A leucine on a β-strand marks the centre of this site, offering a binder both a hydrophobic side chain and a backbone to pair with. It belongs to the target, a bacterial DNA-binding transcriptional regulator of the LysR family.

Target sequence: MIDPVLLRTFLAVAEAGGFSEAARRLDLGQSTVSQHVRRLETALSCVLFERDTHSVRLTGDGETMTGFARGILDQQDRALRYFSRPGPRGRVRFGVCEDFLLGHAADVLGRFRGTHPGIDLELSVELSEVLHSRLADGDLDLVLAKRDSGQGVRRDPLVWVGAPGLELVPGEPVPLVLYPEPSVTRARALTALRRNGVQWRIGCVSERLNGLRVALEAGLGIGLFAESVVPDGLAPIAGLPDPGSVTFVLSHRGTARGSAAALAETILSAQWSRPPLTLRQPPLPRRRPAKARTPPEAPGTPSPAPDTPPRPCRASPPG

Starting minibinder, 63 residues: MSRFERNLEIRRDYASEDQIEAMQRIVQETGMELFVKATNKDGREATFELYLNSEDEVQIDIQ

The predicted pose of the binder on its target:
């Protein structure tokens, strides 16, 4: 049985590089610190500090034991914090889309933590259609995700974005940077272009927002996002058809109860708005490869089979 | 293979570095504990636990 007090003393000696300094930090006598280390070494049947001399140095076993000691103390602290949290305990299985995670989650969840410190959060980050499927299957308690319509938390305009200064080439297919299917914003982008006879090609596909952002910043094409969650460093692109809007919808099965209701109330009462893109900050200066004279106009009619995707940006085999 | 190296390999299979950084930021800013369920390309699930350790650093453990 290893007493946590011995582990704390051991780590203090290792970090201070000396028994006298560790004793000062712990507000203990040096003889007590030495006794704790000896008790730990006896319990482990090994030597944790070099026996010779003027400086305090860990043995190889001592170095290994620092990892174990930190892990044990961290788990003890977590256990003590769990049982000392004020208010009701609980756990919510919460599904969110990635752009909420990257844009707003810290602010919204910080409010939740402040009012419900006893409730743990099990987070799933998926595309919106996957999240709704998991909600229906009973794998999630609450979902905040994009939908085309519905009773929602927030309705956002969709915005075409790309590298600052990117100009589309008139008469050429619009290069798109998109999520794979299923994706609400992908579907809206393709619908808006198809309905207006605008030809398009895939510039890049990425399952992850960072891949989209990097491709967009590099000038590989145009993406579509809800305005409130456009990644920093991108600028609006004019001259494309209106893609409409999406709604961030809070969904639950049946009546939300207990911990899920508490989280839902926090989300509904939160102000997680950002200023419109045109008011936040100037676009980053860019010298970029896609040279267009003017943005494309609506009447570019696609050739047959717009349902056949152009070559993806991963024309090379993926790994 | 160390436990650290195995955990790093597993994390790359389940989440992007941007997602991990965002989850770390949530924990760092709020002090809450997160349990994050992720699914890899093969359909296998893992749960990451994120929390502040006693040194106020974000720890990531895989369940």
């Amino acid at each position: 049985m290893i007493d946590p007090v011995l582990l704390r003393t051991f780590l203090a000696v290792a970090e201070a590089g000396g028994f006298s300094e560790a004793a000062r930090r712990l507000d203990l006598g040096q003889s007590t610190v030495s006794q704790h280390v000896r008790r730990l070494e006896t319990a482990l049947s090994c030597v944790l500090f070099e026996r010779d001399t003027h400086s305090v140095r860990l043995t190889g076993d001592g170095e290994t034991m620092t990892g174990f000691a930190r892990g044990i103390l961290d788990q003890q602290d977590r256990a003590l914090r769990y049982f000392s949290r004020p208010g009701p305990r609980g756990r919510v299985r919460f599904g969110v889309c990635e752009d909420f995670l990257l844009g707003h989650a810290a602010d919204v969840l910080g409010r939740f933590r402040g009012t419900h410190p006893g409730i743990d959060l099990e987070l799933s980050v998926e595309l919106s259609e996957v999240l709704h499927s998991r909600l229906a299957d009973g794998d999630l308690d609450l979902v905040l995700a994009k939908r085309d319509s519905g009773q929602g938390v927030r309705r956002d305009p969709l915005v075409w974005v790309g590298a600052p200064g990117l100009e589309l080439v008139p008469g050429e297919p619009v290069p798109l940077v998109l999520y794979p299917e299923p994706s609400v914003t992908r579907a809206r982008a393709l619908t808006a272009l198809r309905r207006n006879g605008v030809q398009w090609r895939i510039g890049c596909v990425s399952e992850r927002l960072n891949g989209l952002r990097v491709a967009l910043e590099a000038g590989l094409g145009i993406g579509l996002f809800a305005e409130s969650v456009v990644p920093d460093g991108l600028a609006p692109i004019a001259g494309l058809p209106d893609p409409g809007s999406v709604t961030f919808v809070l969904s639950h099965r049946g009546t939300a109860r207990g911990s899920a209701a508490a989280l839902a109330e926090t989300i509904l009462s939160a102000q997680w708005s950002r200023p419109p893109l045109t008011l936040r900050q100037p676009p980053l200066p860019r010298r970029r490869p896609a040279k267009a004279r003017t943005p494309p106009e609506a009447p570019g009619t696609p050739s047959p089979a717009p349902d056949t995707p152009p070559r993806p940006c991963r024309a090379s085999p993926p790994g | 293979m160390s436990r650290f190296e195995r955990n790093l390999e597993i994390r790359r299979d389940y989440a992007s570095e941007d997602q991990i950084e965002a989850m770390q930021r949530i924990v760092q800013e709020t002090g809450m504990e997160l349990f994050v369920k992720a699914t890899n390309k093969d359909g296998r699930e893992a749960t990451f636990e994120l929390y502040l350790n006693s040194e106020d650093e974000v720890q990531i453990d895989i369940q």

Every structure and binding outcome here is computed, not measured.

At the start, the binder's first strand pairs with target Leu121 and Leu123. Its second helix lies along target Leu101 and Leu109, and its second strand reaches target Arg78.

## Trial 1: Met32

What does M32W do in the loop before the binder's first strand?

Predicted affinity falls sharply. Methionine rests against target Arg113 and Leu121, whereas the tryptophan variant cannot be placed reliably. The rigid indole may be too bulky for this spot.

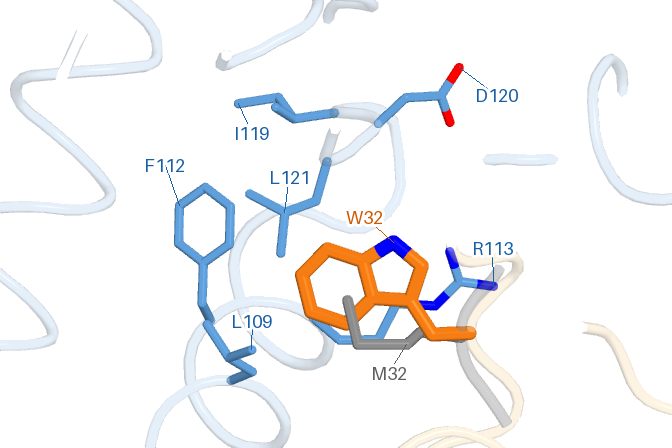
M32W near target Leu109, Arg113 and Leu121, with the old side chain gray, the new one orange and target residues blue. Dashes in these pictures mark polar contacts in a single prediction; a bond that most other predictions lack is treated as absent in the text.

## Trial 2: Glu33 and Asp61

How do E33Y, in the same loop, and D61T, in the third strand, fare together?

They score below the current lead, still the starting design. Tyrosine touches target Arg78 but gives up glutamate's salt bridges to Arg78 and Arg85. Binder position 61 has no stable contact either way. The lost charge pairing may matter, but neither edit is isolated.

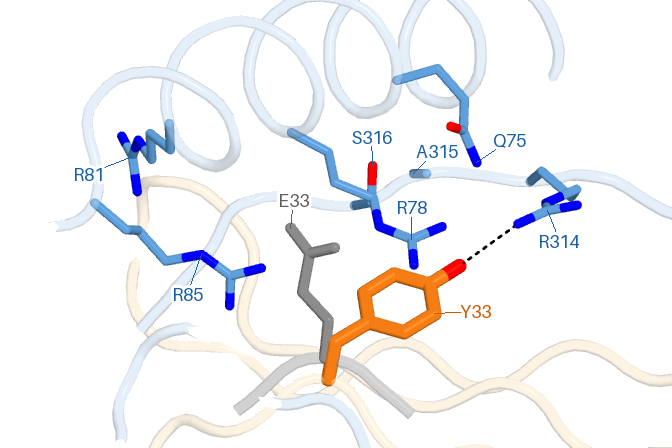
E33Y near target Arg78, Arg81 and Arg85.

## Trial 3: Glu45

What if E45D shortens an acid on the second strand?

Predicted affinity holds about steady. Aspartate loses the salt bridge to target Arg134, suggesting that it is dispensable, though a new contact between binder Asp18 and target Leu102 could compensate.

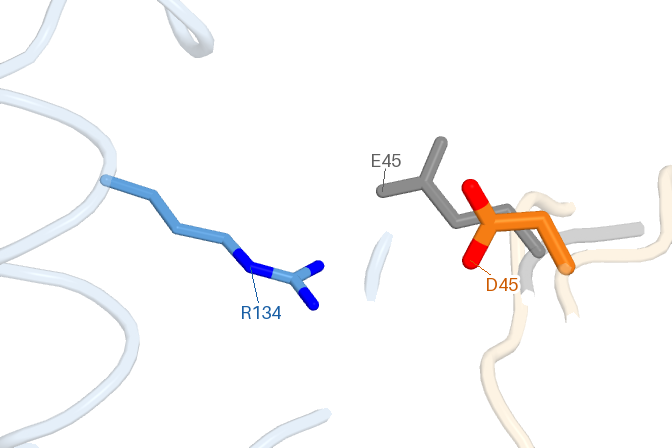
E45D beside target Arg134.

## Trial 4: Glu45 again

And if E45Y puts a ring there?

The design scores below the current lead. Tyrosine leaves target Arg134 for Pro173 and Arg201, the binder moves, and its Lys37 loses contact with target Glu122. Since aspartate drops the same salt bridge harmlessly, the rearrangement is the likelier cause.

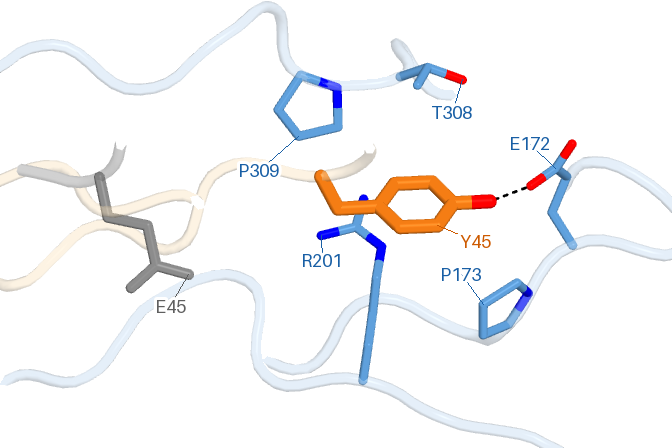
E45Y near target Pro173 and Arg201, with the old binder overlaid on the new pose.

## Trial 5: Ala22 and Leu34

What comes of A22S in the second helix with L34I in the first strand?

Predicted affinity falls. The two positions still meet target Leu101 and Leu121 respectively, but binder Gln19 loses its hydrogen bond to target Glu98. A hydroxyl beside a leucine, or isoleucine's different branching, could fit less well; either edit may be responsible.

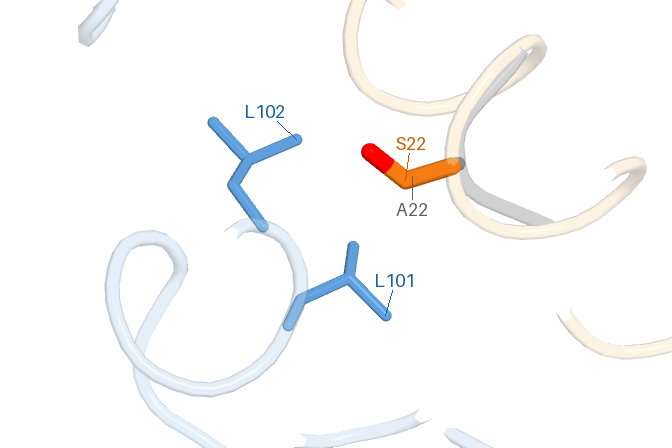
A22S near target Leu101 and Leu102, with the old binder overlaid on the new pose.

## Trial 6: Thr47

Does T47I, on the second strand, make a difference?

Predicted affinity rises, and this becomes the current lead. Neither side chain holds a target contact, but the binder shifts and its Glu33 now presses against target Arg78. Isoleucine favors strands and may act through the binder's own fold, though the contacts do not establish that.

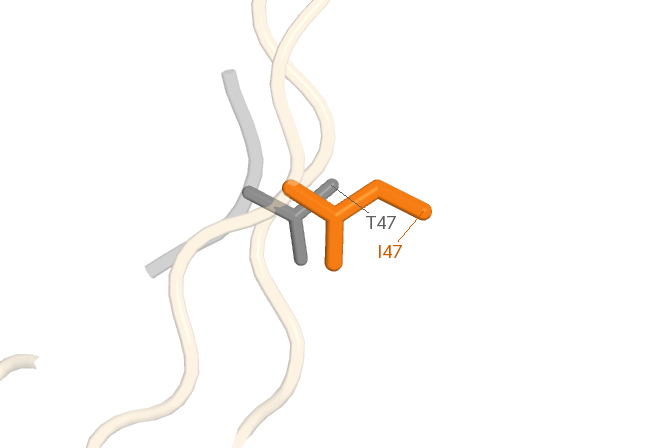
T47I, with no target residue near enough to draw.

## Trial 7: Asn7

What follows when N7E adds a charge to the first helix?

It scores about level with the current lead and is not kept. The pose changes, but neither asparagine nor glutamate engages the target consistently.

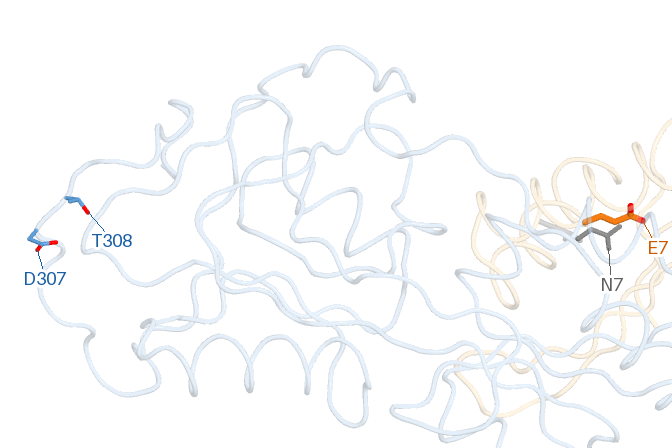
N7E with target Asp307 and Thr308.

## Trial 8: Glu33 and Glu55

What happens when E33N and E55Y replace two loop acids?

The pair scores above the current lead, and both edits carry forward. Binder Glu55 sits near the like charge of target Glu15; tyrosine instead hydrogen-bonds to that acid and lies against it and target Arg70. Binder Asn33 gives up the salt bridge to target Arg78 and only grazes Leu121, while binder Thr30 gains a backbone hydrogen bond to target Arg113. Turning repulsion into a hydrogen bond is a plausible benefit, but the credit cannot be divided.

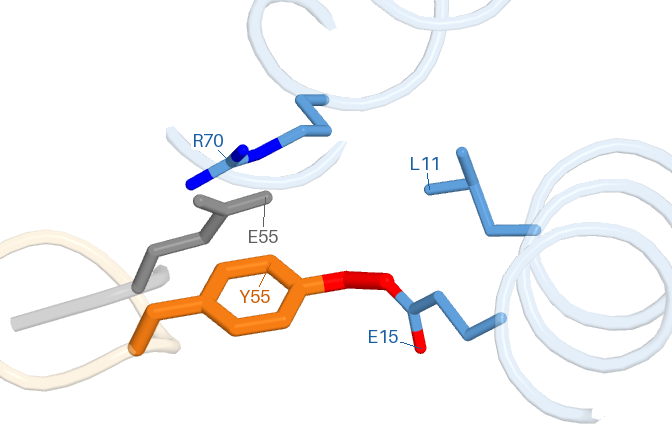
E55Y near target Leu11, Glu15 and Arg70.

## Trial 9: Glu49

How does the design respond to E49R, a charge reversal on the second strand?

Its predicted affinity falls. A salt bridge to target Asp74 replaces the one to Arg78. Binder Tyr51 also leaves target Arg78, and binder Thr30 and Ser54 lose hydrogen bonds. The new charge pair apparently cannot make up for the old arrangement.

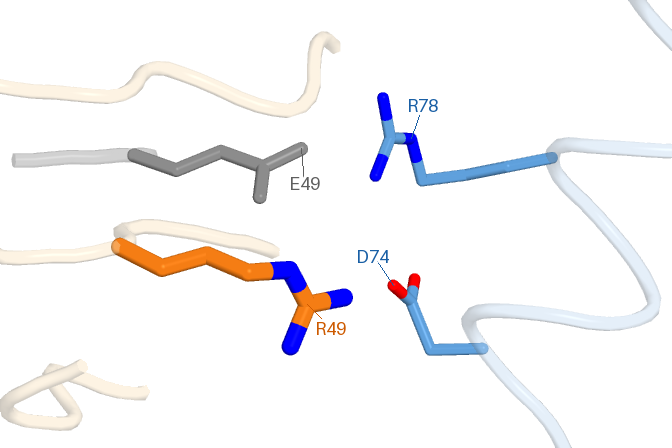
E49R with target Asp74 and Arg78.

## Trial 10: Arg12 and Glu49

What about E49R together with R12W in the first helix?

This also scores below the current lead. Binder position 12 has no lasting contact before or after, and Arg49 now lies against target Arg78, positive against positive. Both E49R designs lose the bridge to that arginine, which suggests an acid suits this position.

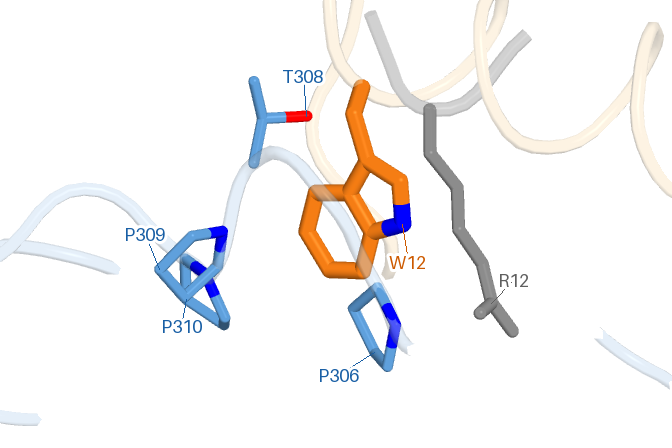
R12W with target Pro306, Thr308, Pro309 and Pro310.

## Trial 11: Glu29 and Lys37

Where do E29Y in the second helix and K37L in the first strand leave the design?

It scores far below the current lead. Beforehand, binder Glu29 just brushes target Ala106, while binder Lys37 lies against target Glu122 and pairs with the Leu123 backbone. Afterward, no dependable binding pose emerges. Removing a positive charge beside an acid may contribute, but so may the tyrosine.

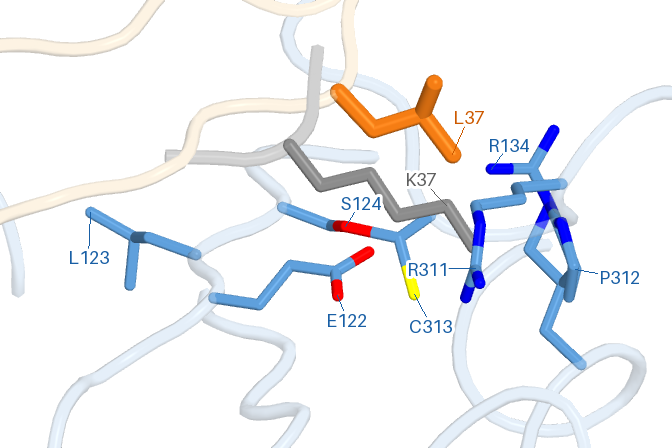
K37L near target Glu122, Leu123 and Ser124.

## Trial 12: Phe35

What if F35R trades the first strand's aromatic ring for a positive charge?

Predicted affinity falls steeply. Phenylalanine spreads across target Arg91, Asp120, Leu121 and Glu122. Arginine keeps the backbone hydrogen bonds to target Leu121 and Leu123 and forms a salt bridge with Glu122, but comes close to the positive Arg91. This patch of mixed charges seems to prefer a broad, neutral ring.

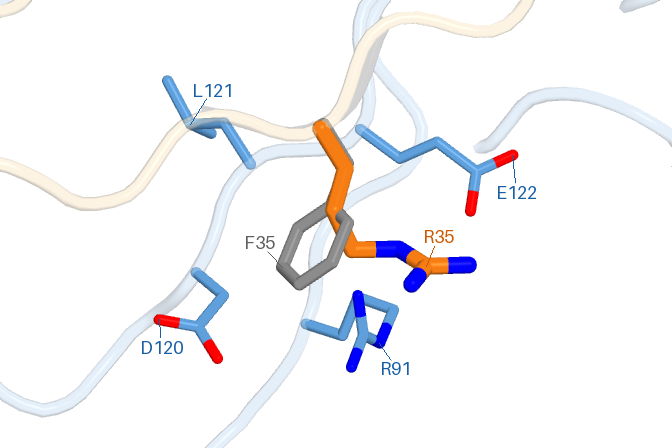
F35R against target Arg91, Asp120, Leu121 and Glu122.

## Trial 13: Asp56

Does it matter if D56G removes a side chain from the third strand?

Predicted affinity is essentially unchanged, so the current lead stays. Neither residue keeps contact with the target, and a backbone hydrogen bond gained between binder Leu52 and target Arg81 brings no evident advantage.

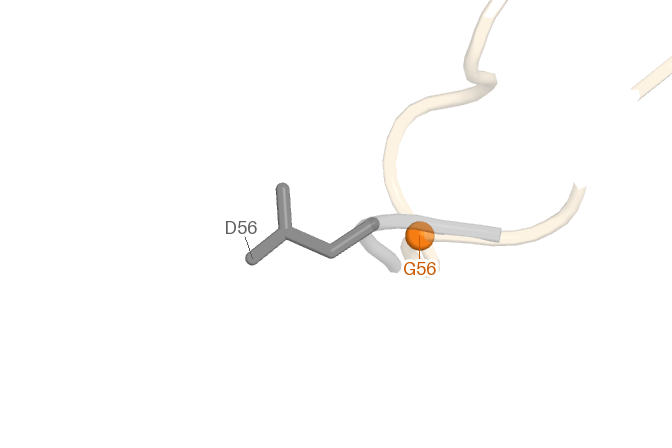
D56G, with no target residue within drawing range.

## Trial 14: Ala15

What does A15S bring to the loop before the second helix?

It scores above the current lead and takes its place. Alanine skims target Gly319 and serine has no regular partner, so the effect is probably indirect. As the binder resettles, its Asp18 hydrogen-bonds to the backbone of target Asn210, its Gln19 meets target Val125, and its Asp61 forms a salt bridge with target Arg78. In exchange, binder Ser54 loses its hydrogen bond to target Asp74, and binder Tyr55 its packing against target Glu15.

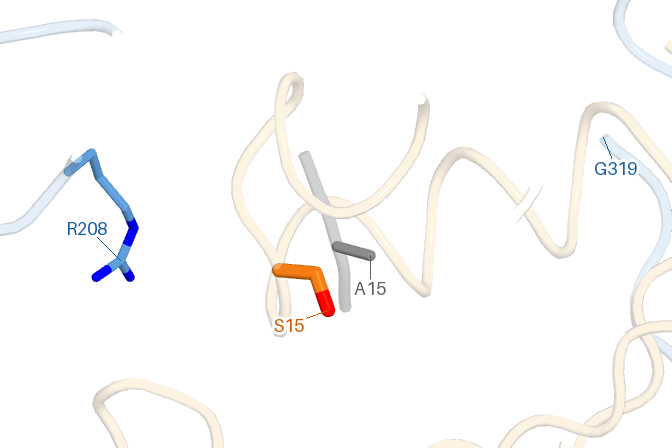
A15S near target Arg208 and Gly319.

## Trial 15: Ser2 and Tyr51

How do S2F, near the N-terminus, and Y51W, on the second strand, work out?

They roughly tie with the current lead and are dropped. Binder position 2 has no settled contact in either form. Tryptophan covers target Asp74 and Arg78 but lacks tyrosine's hydrogen bonds to them, so added packing may offset lost polar contacts.

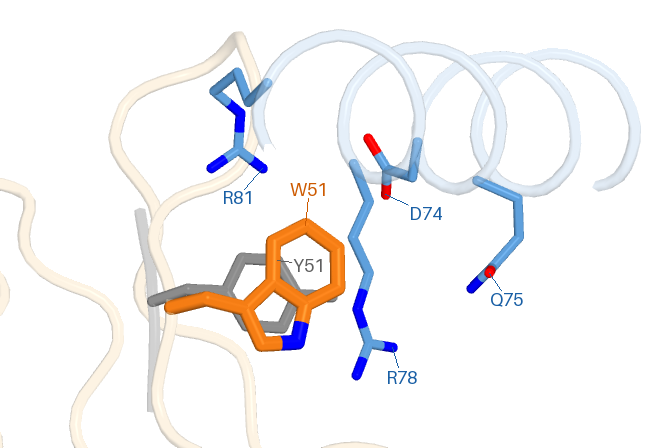
Y51W near target Asp74, Gln75, Arg78 and Arg81.

## Trial 16: Phe35 and Ser54

What results from F35E in the first strand with S54Y in the loop after the second?

Predicted affinity falls a long way. Glutamate keeps the backbone pairing and mirrors the earlier arginine, bridging to target Arg91 while facing the like charge of Glu122. Binder Ser54 hardly reaches the target, whereas Tyr54 contacts target Arg8 and Leu73 and makes a backbone hydrogen bond to Asp74. The edits are not separated, but F35R makes losing the ring the stronger suspect.

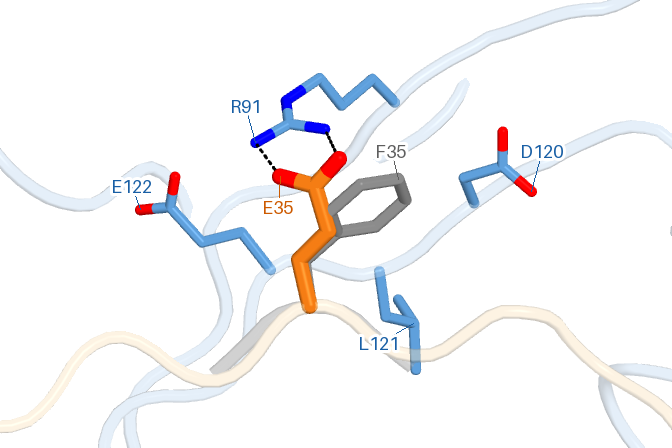
F35E against target Arg91, Asp120, Leu121 and Glu122.

## What does this target want from a binder?

The best design carries A15S, E33N, T47I and E55Y. It scores far above the start, and its interface is modelled with confidence.

Final sequence: MSRFERNLEIRRDYSSEDQIEAMQRIVQETGMNLFVKATNKDGREAIFELYLNSYDEVQIDIQ

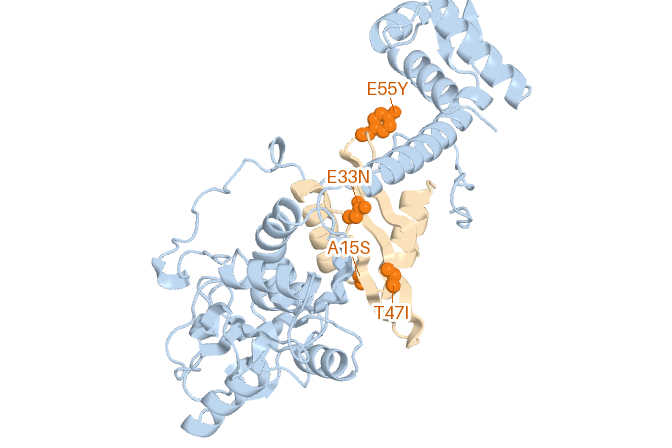
The final complex, with the target pale blue, the binder pale orange and side chains that differ from the start as orange spheres.

The predictions favor a binder strand paired with target Leu121 and Leu123, with a neutral ring at binder position 35 and flexible methionine at 32. Binder Leu34 and Lys37 also seem worth keeping, though the evidence comes from paired edits. Alongside, binder Ala22, Met23 and Ile26 present a nonpolar face to the target helix spanning Leu101 to Leu109.

Target Arg78 is best served in these models by an acid at binder position 49, joined by Tyr51 and Asp61. Near target Glu15, the favored design has a neutral hydrogen-bond donor, binder Tyr55, introduced together with Asn33. Binder Ile47 and Ser15 raise predicted affinity without steady contacts of their own.

The predictions argue against tryptophan at binder position 32, tyrosine at 45, arginine at 49 and either charge at 35, even where the replacement gains a salt bridge.